# Designing an antibody Fv against a Shewanella STAS domain protein

This site on a STAS domain-containing protein from Shewanella posed a problem of mixed chemistry. A binder had to accommodate a polar, largely acidic C-terminal tail alongside strands where positive, negative and hydrophobic side chains lay close together. All structures and outcomes here were computed, and no affinity was measured.

Target sequence: MTDQTIKLDSELTIRNIQPIFARLSELLTHDKLLHIDVSQLSRVDTAGAQLLYLFSQTCNARSLKVEWQGGQPELRSNLKSLGIVIPELQSDTQEKML

Starting design: VH: QVQLQESGPGLVAPSQSLSITCTVSGFSLTKYNVNWVRQPPGKGLEWLGMISNSGGTTYNSALKSRLSISKDNSKSQVFLKMNSLHTDDTARYYCARRLYRYLLYWGQGTTLTVSS VL: DIVLTQSPASLSASVGETVTITCRASGNIGVYLAWYQQKQGKSPQLLVYYTNDLLDGVPSRFSGSGSGTQYSLKINSLQPDDFGSYYCQHKEGDVITFGGGTKLEIK

Structure prediction before any mutation:
Amino acid sequence: MTDQTIKLDSELTIRNIQPIFARLSELLTHDKLLHIDVSQLSRVDTAGAQLLYLFSQTCNARSLKVEWQGGQPELRSNLKSLGIVIPELQSDTQEKML
Amino acid sequence: QVQLQESGPGLVAPSQSLSITCTVSGFSLTKYNVNWVRQPPGKGLEWLGMISNSGGTTYNSALKSRLSISKDNSKSQVFLKMNSLHTDDTARYYCARRLYRYLLYWGQGTTLTVSS
Amino acid sequence: DIVLTQSPASLSASVGETVTITCRASGNIGVYLAWYQQKQGKSPQLLVYYTNDLLDGVPSRFSGSGSGTQYSLKINSLQPDDFGSYYCQHKEGDVITFGGGTKLEIK
Repeated sequence: MTDQTIKLDSELTIRNIQPIFARLSELLTHDKLLHIDVSQLSRVDTAGAQLLYLFSQTCNARSLKVEWQGGQPELRSNLKSLGIVIPELQSDTQEKML
Repeated sequence: QVQLQESGPGLVAPSQSLSITCTVSGFSLTKYNVNWVRQPPGKGLEWLGMISNSGGTTYNSALKSRLSISKDNSKSQVFLKMNSLHTDDTARYYCARRLYRYLLYWGQGTTLTVSS
Repeated sequence: DIVLTQSPASLSASVGETVTITCRASGNIGVYLAWYQQKQGKSPQLLVYYTNDLLDGVPSRFSGSGSGTQYSLKINSLQPDDFGSYYCQHKEGDVITFGGGTKLEIK
């Protein structure tokens, strides 16, 4: 199985969302295992949270395989306070692919 | 070769505490997570919890008040502790290492019997 | 929060037969369903992950399928080595959930 990784920076907000949206949208055109590294992501506004949610839902609808990496407790709490739950998001560091 | 091996007391009285050790080889506990799973005789698999490479833990919510998972990275050992044992805790206990969302590498398991 | 319900709980079949085991999830779990085989006295072994990807070394007579809330493991041309118990599994966040299991016995 071929993998593809995107690593997000510390923020995902309305001010920087457009290029990140473009990168995530490009990933939706491939039938590869996707790794979404959010280990450095700590600040998310409503727009950023909605983008992550939409991406997760779209991947599920298209049966795309996504492994989320490094969800910090602060990020998960922030998403929850914005009313967003991403079931695939996990707290531990994702193990490396073989 | 990735290997995990469980060792424990075998027999423990009710109301006492359990300590089971998982000794790992072929990988570092600073890079990989370890999960605990048990299986009562003739029954299915029950996930108990995990310890991450960084030392964070997550537990089965039904058992959380009685469980503690810790590790010693330098000894390549992970420890499962369970307090206030009941006869219903009689089971085979496994440690396992995850690949993505799935448990790929399993120990052979160790049997715990809780009996007077 | 996801509950996995397997059926049947037990199944008897002969060598050479084709069997299907099912797993129903209480909510949408997408592609994130795995199957394990456990032979008597042995540890569980991963067979299928991401619903339909076979682990290397698993015979092609095994196949997984499904989406949403319904999933199946099909075993064509049963061999003596295929008898044992089968479990489905999902991981949501940090939590791992197993189905109740299906015991496959020789007839």

Numbering runs sequentially along each chain. Binder residues are labelled heavy or light.

Initially, heavy Arg97, Arg98 and Arg101 paired with target Glu95, Asp92 and Glu67, respectively, and light Asp53 with target Lys65. Each trial modified the incumbent, the best design so far, and was compared with it.

## Trial 1: glutamate in place of heavy Ser54, tyrosine in place of light Gly30

This variant scored above the starting design and became the incumbent. Neither original residue had held a steady contact. In CDR-H2, heavy Glu54 formed a salt bridge with target Arg76 and a hydrogen bond to Ser91, while in CDR-L1, light Tyr30 packed against target Asn60. Both larger side chains reached unused surface, so either could have contributed.

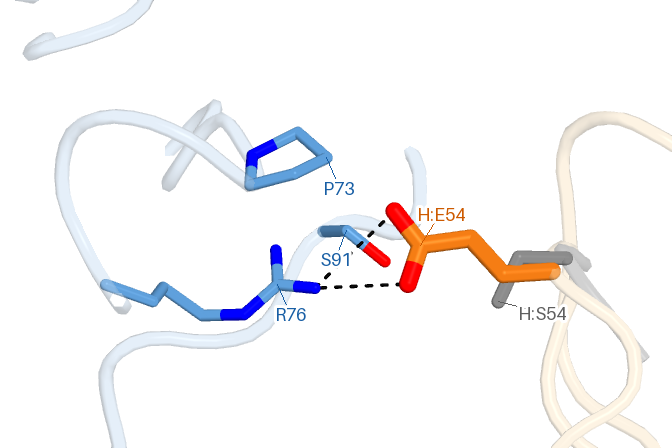
Glutamate (orange) in place of heavy Ser54 (gray), with target Pro73, Arg76 and Ser91 (blue). In every panel, a dashed line is a polar contact in that particular model; some don't hold up in repeat predictions, and the text doesn't count them.

## Trial 2: valine in place of heavy Leu99, arginine in place of light Tyr50, asparagine in place of light Lys91

The combination scored far below the incumbent and yielded no reliable pose. Previously, heavy Leu99 had rested against target Glu95 and Met97, and light Lys91 had hydrogen-bonded to target Gln90. Light Tyr50, in CDR-L2, had covered target Leu33, Lys65 and Glu67. Arginine may have been poorly suited beside that lysine, though no change was isolated.

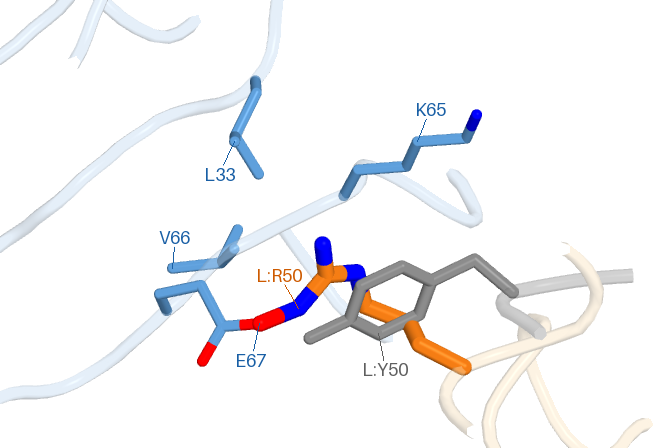
Arginine in place of light Tyr50, with target Leu33, Lys65, Val66 and Glu67.

## Trial 3: histidine in place of heavy Asn33, glutamine in place of heavy Arg98

These changes were expected to reduce affinity. Both original residues had engaged target Asp92, heavy Arg98 through a salt bridge from CDR-H3. The pose shifted, and both replacements hydrogen-bonded to target Glu95 instead. Neutral partners apparently failed to compensate for the lost charge pair.

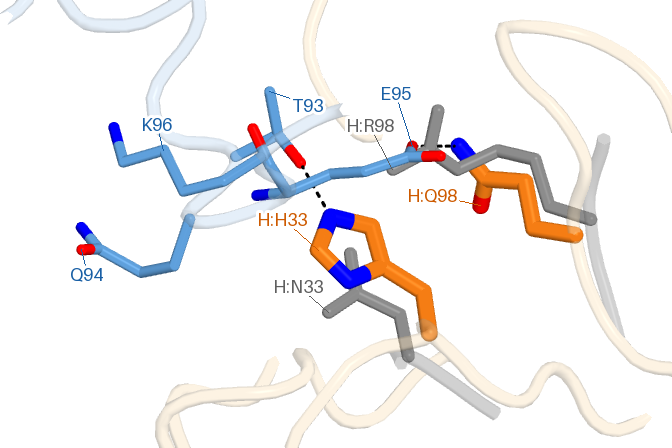
Histidine and glutamine in place of heavy Asn33 and Arg98, with target Thr93, Gln94, Glu95 and Lys96.

## Trial 4: phenylalanine in place of both light Leu55 and light Lys91

The variant underperformed the incumbent in silico. Light Phe55 packed against target Leu98 rather than Met97. In CDR-L3, light Phe91 could not reproduce the lysine's hydrogen bond to target Gln90 and found no lasting partner, suggesting that this position needed a polar group.

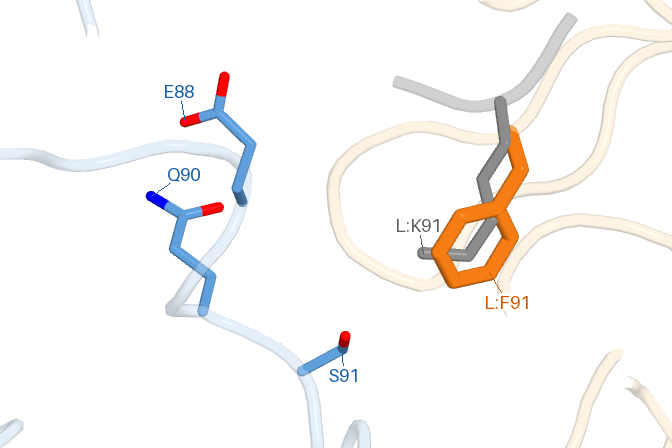
Phenylalanine in place of light Lys91, with target Glu88, Gln90 and Ser91.

## Trial 5: glutamine in place of heavy Arg101, valine in place of heavy Tyr102

This design was expected to be a weaker binder. Heavy Arg101 had bridged target Glu67 and Glu88 and hydrogen-bonded to the Val66 backbone, whereas glutamine only grazed the two acids. Heavy position 102 had no steady contact either way, making the lost positive charge the likelier cause.

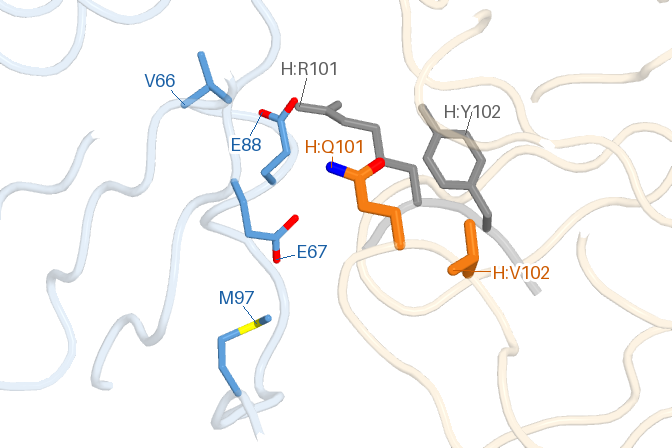
Glutamine and valine in place of heavy Arg101 and Tyr102, with target Val66, Glu67, Glu88 and Met97.

## Trial 6: serine in place of light Asn52, proline in place of light Asp53, alanine in place of light Gly93

The variant fell far below the incumbent, and its pose could not be modelled with confidence. Light Asn52 and Asp53 had both engaged target Lys65, and the light Gly93 backbone had bonded to target Gln90. Proline removed a complementary charge, and either it or alanine might have strained a loop.

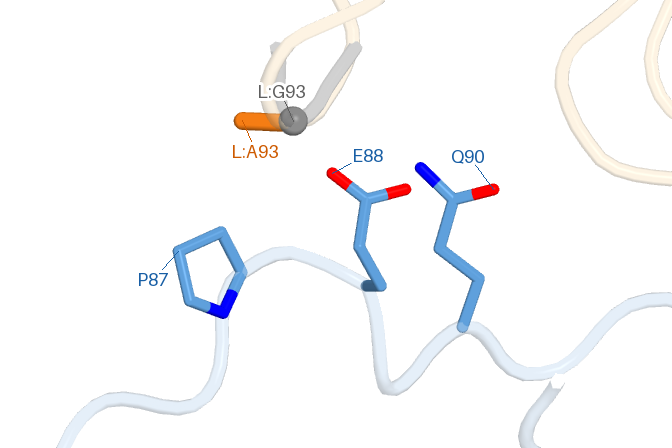
Alanine in place of light Gly93, overlaid on the earlier pose, with target Pro87, Glu88 and Gln90.

## Trial 7: aspartate in place of light Asn52, methionine in place of light Leu55, tyrosine in place of light Asp94

Together these were expected to enhance affinity, and all were carried forward. Light Asp52 turned a hydrogen bond with target Lys65 into a salt bridge, and light Met55 retained the packing against target Met97. Light Tyr94 packed against target Gln90, to which the aspartate had hydrogen-bonded. Removing a negative charge near the acidic tail may also have helped.

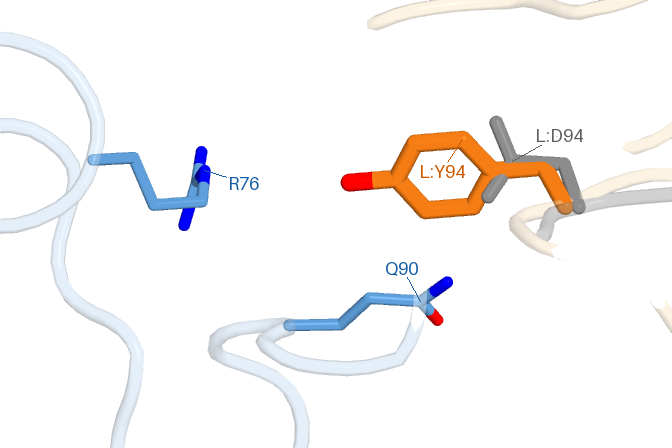
Tyrosine in place of light Asp94, with target Arg76 and Gln90.

## Trial 8: valine in place of light Ile29, arginine in place of light Glu92

This pair outperformed the incumbent in silico and replaced it. The contacts did not explain why: light position 29 had no steady partner, light position 92 only brushed target Glu88 before and after, and the light Asp52 salt bridge disappeared. Reversing the charge near target Glu88 might have helped at longer range.

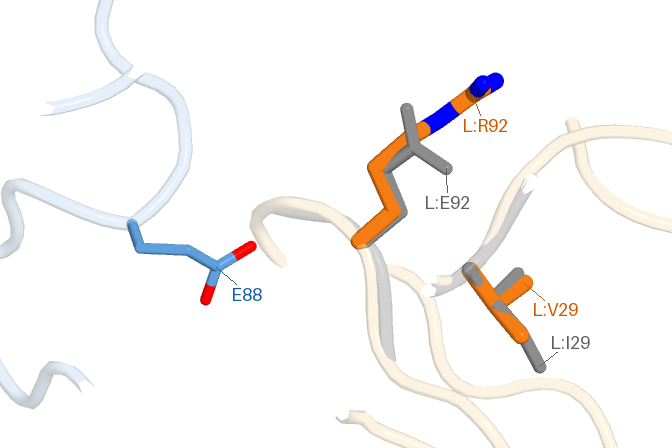
Arginine and valine in place of light Glu92 and Ile29, with target Glu88.

## Trial 9: tryptophan in place of heavy Tyr32, arginine in place of light Tyr30

The design scored far below the incumbent. In CDR-H1, heavy Tyr32 had packed against target Thr93 and Glu95 and hydrogen-bonded to the latter. Tryptophan, bulkier and lacking the hydroxyl, lay against target Leu98 instead. Light Arg30 still engaged target Asn60, so the altered grip on the tail seemed more likely responsible.

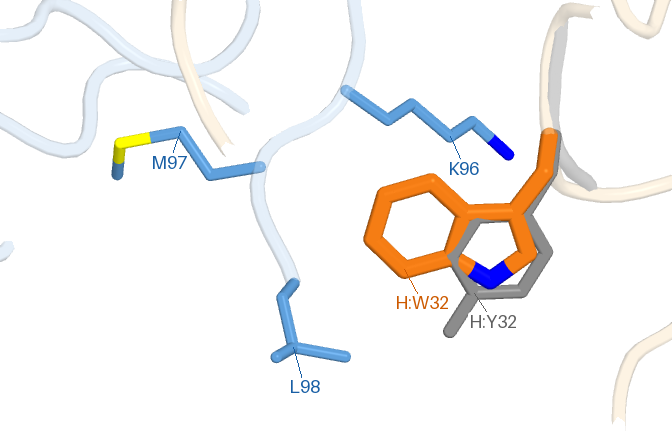
Tryptophan in place of heavy Tyr32, with target Lys96, Met97 and Leu98.

## Trial 10: valine in place of heavy Tyr100, glutamine in place of light Tyr30

A much weaker binder was predicted. Heavy Tyr100 had spanned strands and tail, packing against target Leu33, His35, Glu67, Lys96 and Met97. Valine reached only Glu67 and Met97. Light Gln30 preserved the contact with target Asn60, pointing to the missing CDR-H3 ring as the probable cause.

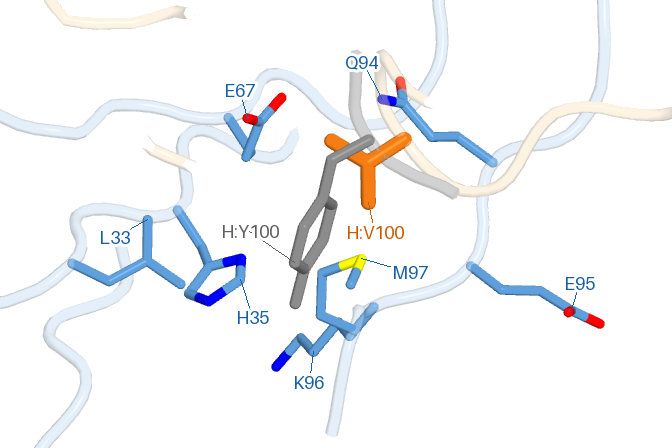
Valine in place of heavy Tyr100, with target Leu33, His35, Glu67 and Gln94 through Met97.

## Trial 11: arginine in place of heavy Lys31, glutamate in place of heavy Tyr100, tryptophan in place of light Tyr30

This variant underperformed in silico. Heavy Glu100 lost target Leu33 and His35 and put a like charge beside Glu67. Heavy Arg31 kept its backbone bonds to target Thr93 and added another hydrogen bond, while light Trp30 stayed against target Asn60. Those contacts may have partly offset the loss of the ring.

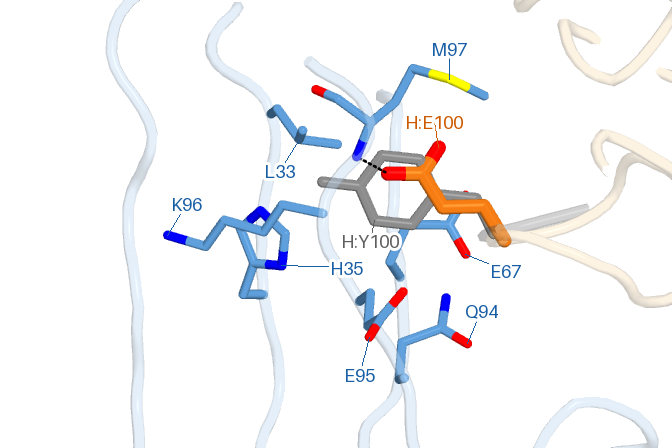
Glutamate in place of heavy Tyr100, with target Leu33, His35, Glu67 and Gln94 through Met97.

## Trial 12: serine in place of heavy Glu54, glycine in place of light Tyr94, isoleucine in place of light Val95

The changes were expected to reduce affinity sharply. Heavy Ser54 gave up target Pro73, Arg76 and Ser91, and light Gly94 had no side chain to lay against target Gln90. Light position 95 remained out of steady contact. Shortening two contacting residues together left their separate costs unknown.

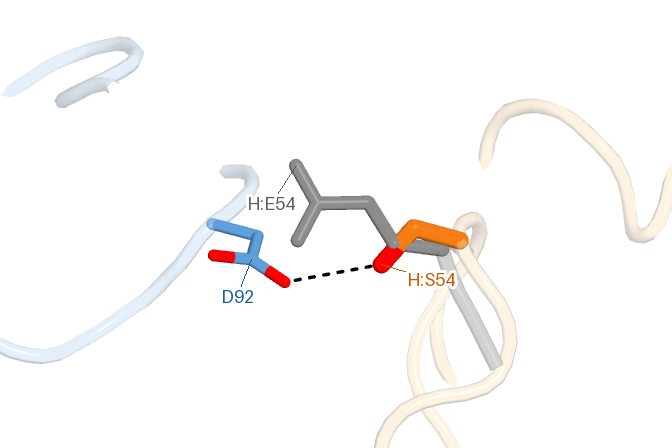
Serine in place of heavy Glu54, with target Asp92.

## Trial 13: valine in place of heavy Lys31, glutamate in place of heavy Tyr105

The pair scored well below the incumbent, a large drop. Heavy Val31 lost the backbone bonds to target Thr93, and heavy Glu105 lost the tyrosine's faint contact with target Glu95. Both changes made the binder more negative, which probably suited the acidic tail poorly.

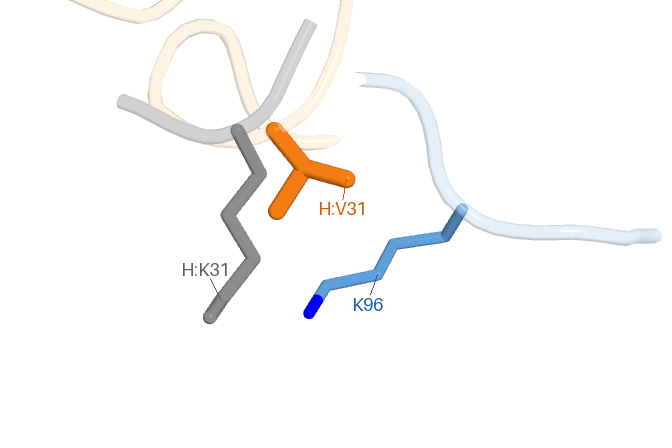
Valine in place of heavy Lys31, with target Lys96.

## Trial 14: serine in place of heavy Arg98, arginine in place of light Tyr32

This design underperformed badly in silico, with no dependable pose. Heavy Arg98 had held target Gln90 and Asp92, and light Tyr32 had hydrogen-bonded to the backbone of target Leu64 and Val66. Losing anchors on both tail and strand could explain the result.

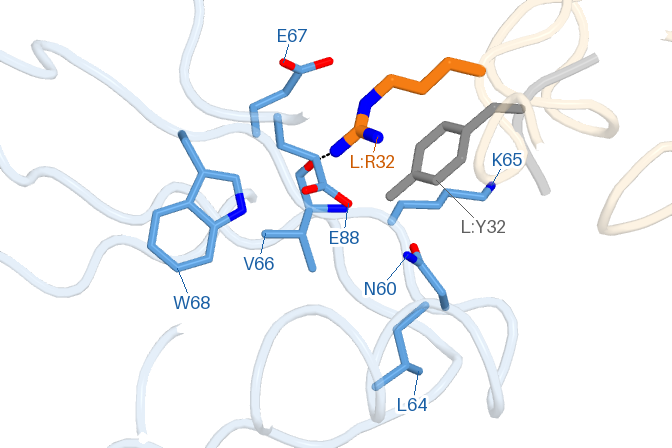
Arginine in place of light Tyr32, with target Asn60, Leu64 through Trp68, and Glu88.

## Trial 15: tyrosine in place of heavy Asn53, glycine in place of light Tyr94

The variant was expected to be a far weaker binder. Heavy Asn53 had contacted target Ser91 and Asp92, but tyrosine lay against Gln94, Glu95 and Lys96 in a shifted pose. Light Gly94 again lost the packing on target Gln90. The new aromatic contacts apparently could not offset these losses.

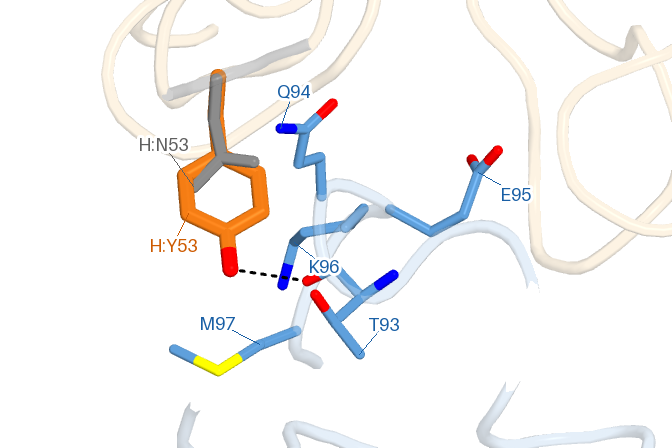
Tyrosine in place of heavy Asn53, with target Thr93 through Met97.

## Trial 16: serine in place of heavy Glu54, lysine in place of heavy Arg98

These changes scored far below the incumbent. Heavy Lys98 kept the salt bridge to target Asp92 but lost the hydrogen bond to Gln90, and heavy Ser54 again forfeited target Arg76. Arginine's branched end may have mattered beyond its charge, although the serine alone might account for the drop.

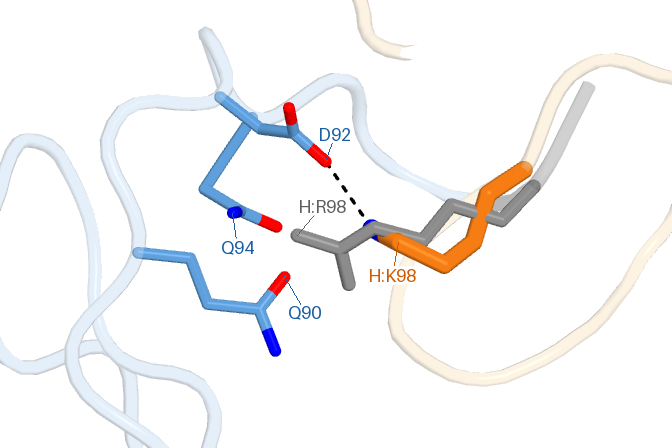
Lysine in place of heavy Arg98, with target Gln90, Asp92 and Gln94.

## Trial 17: isoleucine in place of heavy Leu99, serine in place of light Tyr30, glutamine in place of light Lys91

A large loss of affinity was predicted. Heavy Ile99 kept target Glu95 but lost Met97, perhaps because it branched closer to the backbone. Light Ser30 traded packing on target Asn60 for a hydrogen bond to its backbone. Light Gln91 lacked the lysine's salt bridge to target Glu88 and scarcely reached Gln90.

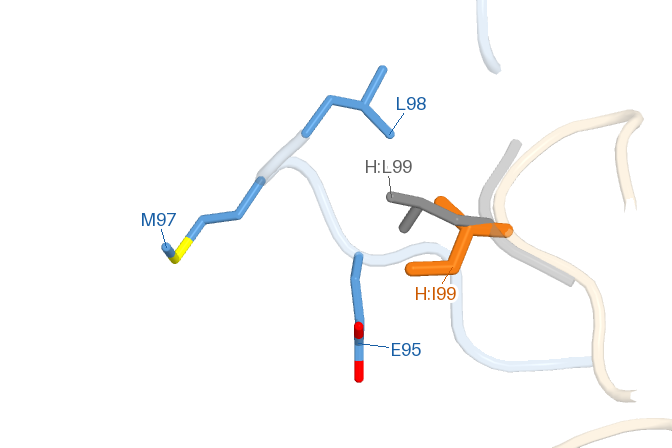
Isoleucine in place of heavy Leu99, with target Glu95, Met97 and Leu98.

## The resulting design

The best design came from trial 8. It scored far above the start, with a confidently predicted interface, and carried heavy Glu54 and light Val29, Tyr30, Asp52, Met55, Arg92 and Tyr94.

Its sequence: VH: QVQLQESGPGLVAPSQSLSITCTVSGFSLTKYNVNWVRQPPGKGLEWLGMISNEGGTTYNSALKSRLSISKDNSKSQVFLKMNSLHTDDTARYYCARRLYRYLLYWGQGTTLTVSS VL: DIVLTQSPASLSASVGETVTITCRASGNVYVYLAWYQQKQGKSPQLLVYYTDDLMDGVPSRFSGSGSGTQYSLKINSLQPDDFGSYYCQHKRGYVITFGGGTKLEIK

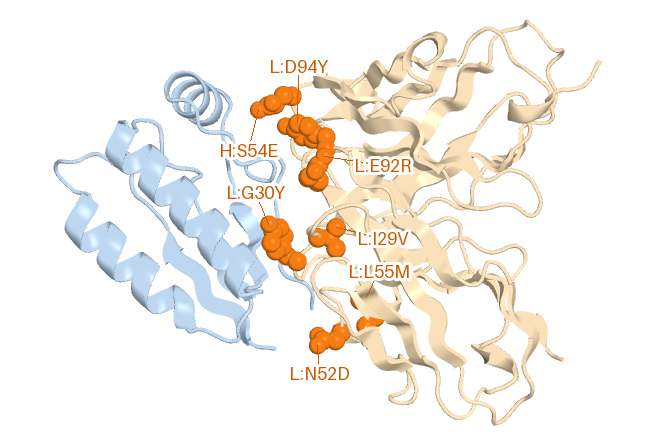
The whole complex, with the target pale blue, the binder pale orange and side chains that differ from the start as orange spheres.

## What the predictions favored

Although changes were always tested in groups, the predictions favored matching charge locally. Heavy Arg97, Arg98 and Arg101 and light Lys91 met the target's acids, while heavy Glu54 and light Asp53 met target Arg76 and Lys65.

They also favored tyrosine where packing and hydrogen bonding were both needed, at heavy 32 and 100 and light 50. Light Tyr32 bonded to the target backbone, light Tyr30 and Tyr94 covered target Asn60 and Gln90, and heavy Leu99 and light Met55 supplied nonpolar contact with target Met97.

Designs fared worse in silico when they neutralized the charged anchors, shortened contacting side chains, placed an acid beside target Glu67, or added bulk at heavy 32, 33 or 53 that displaced existing contacts with the tail.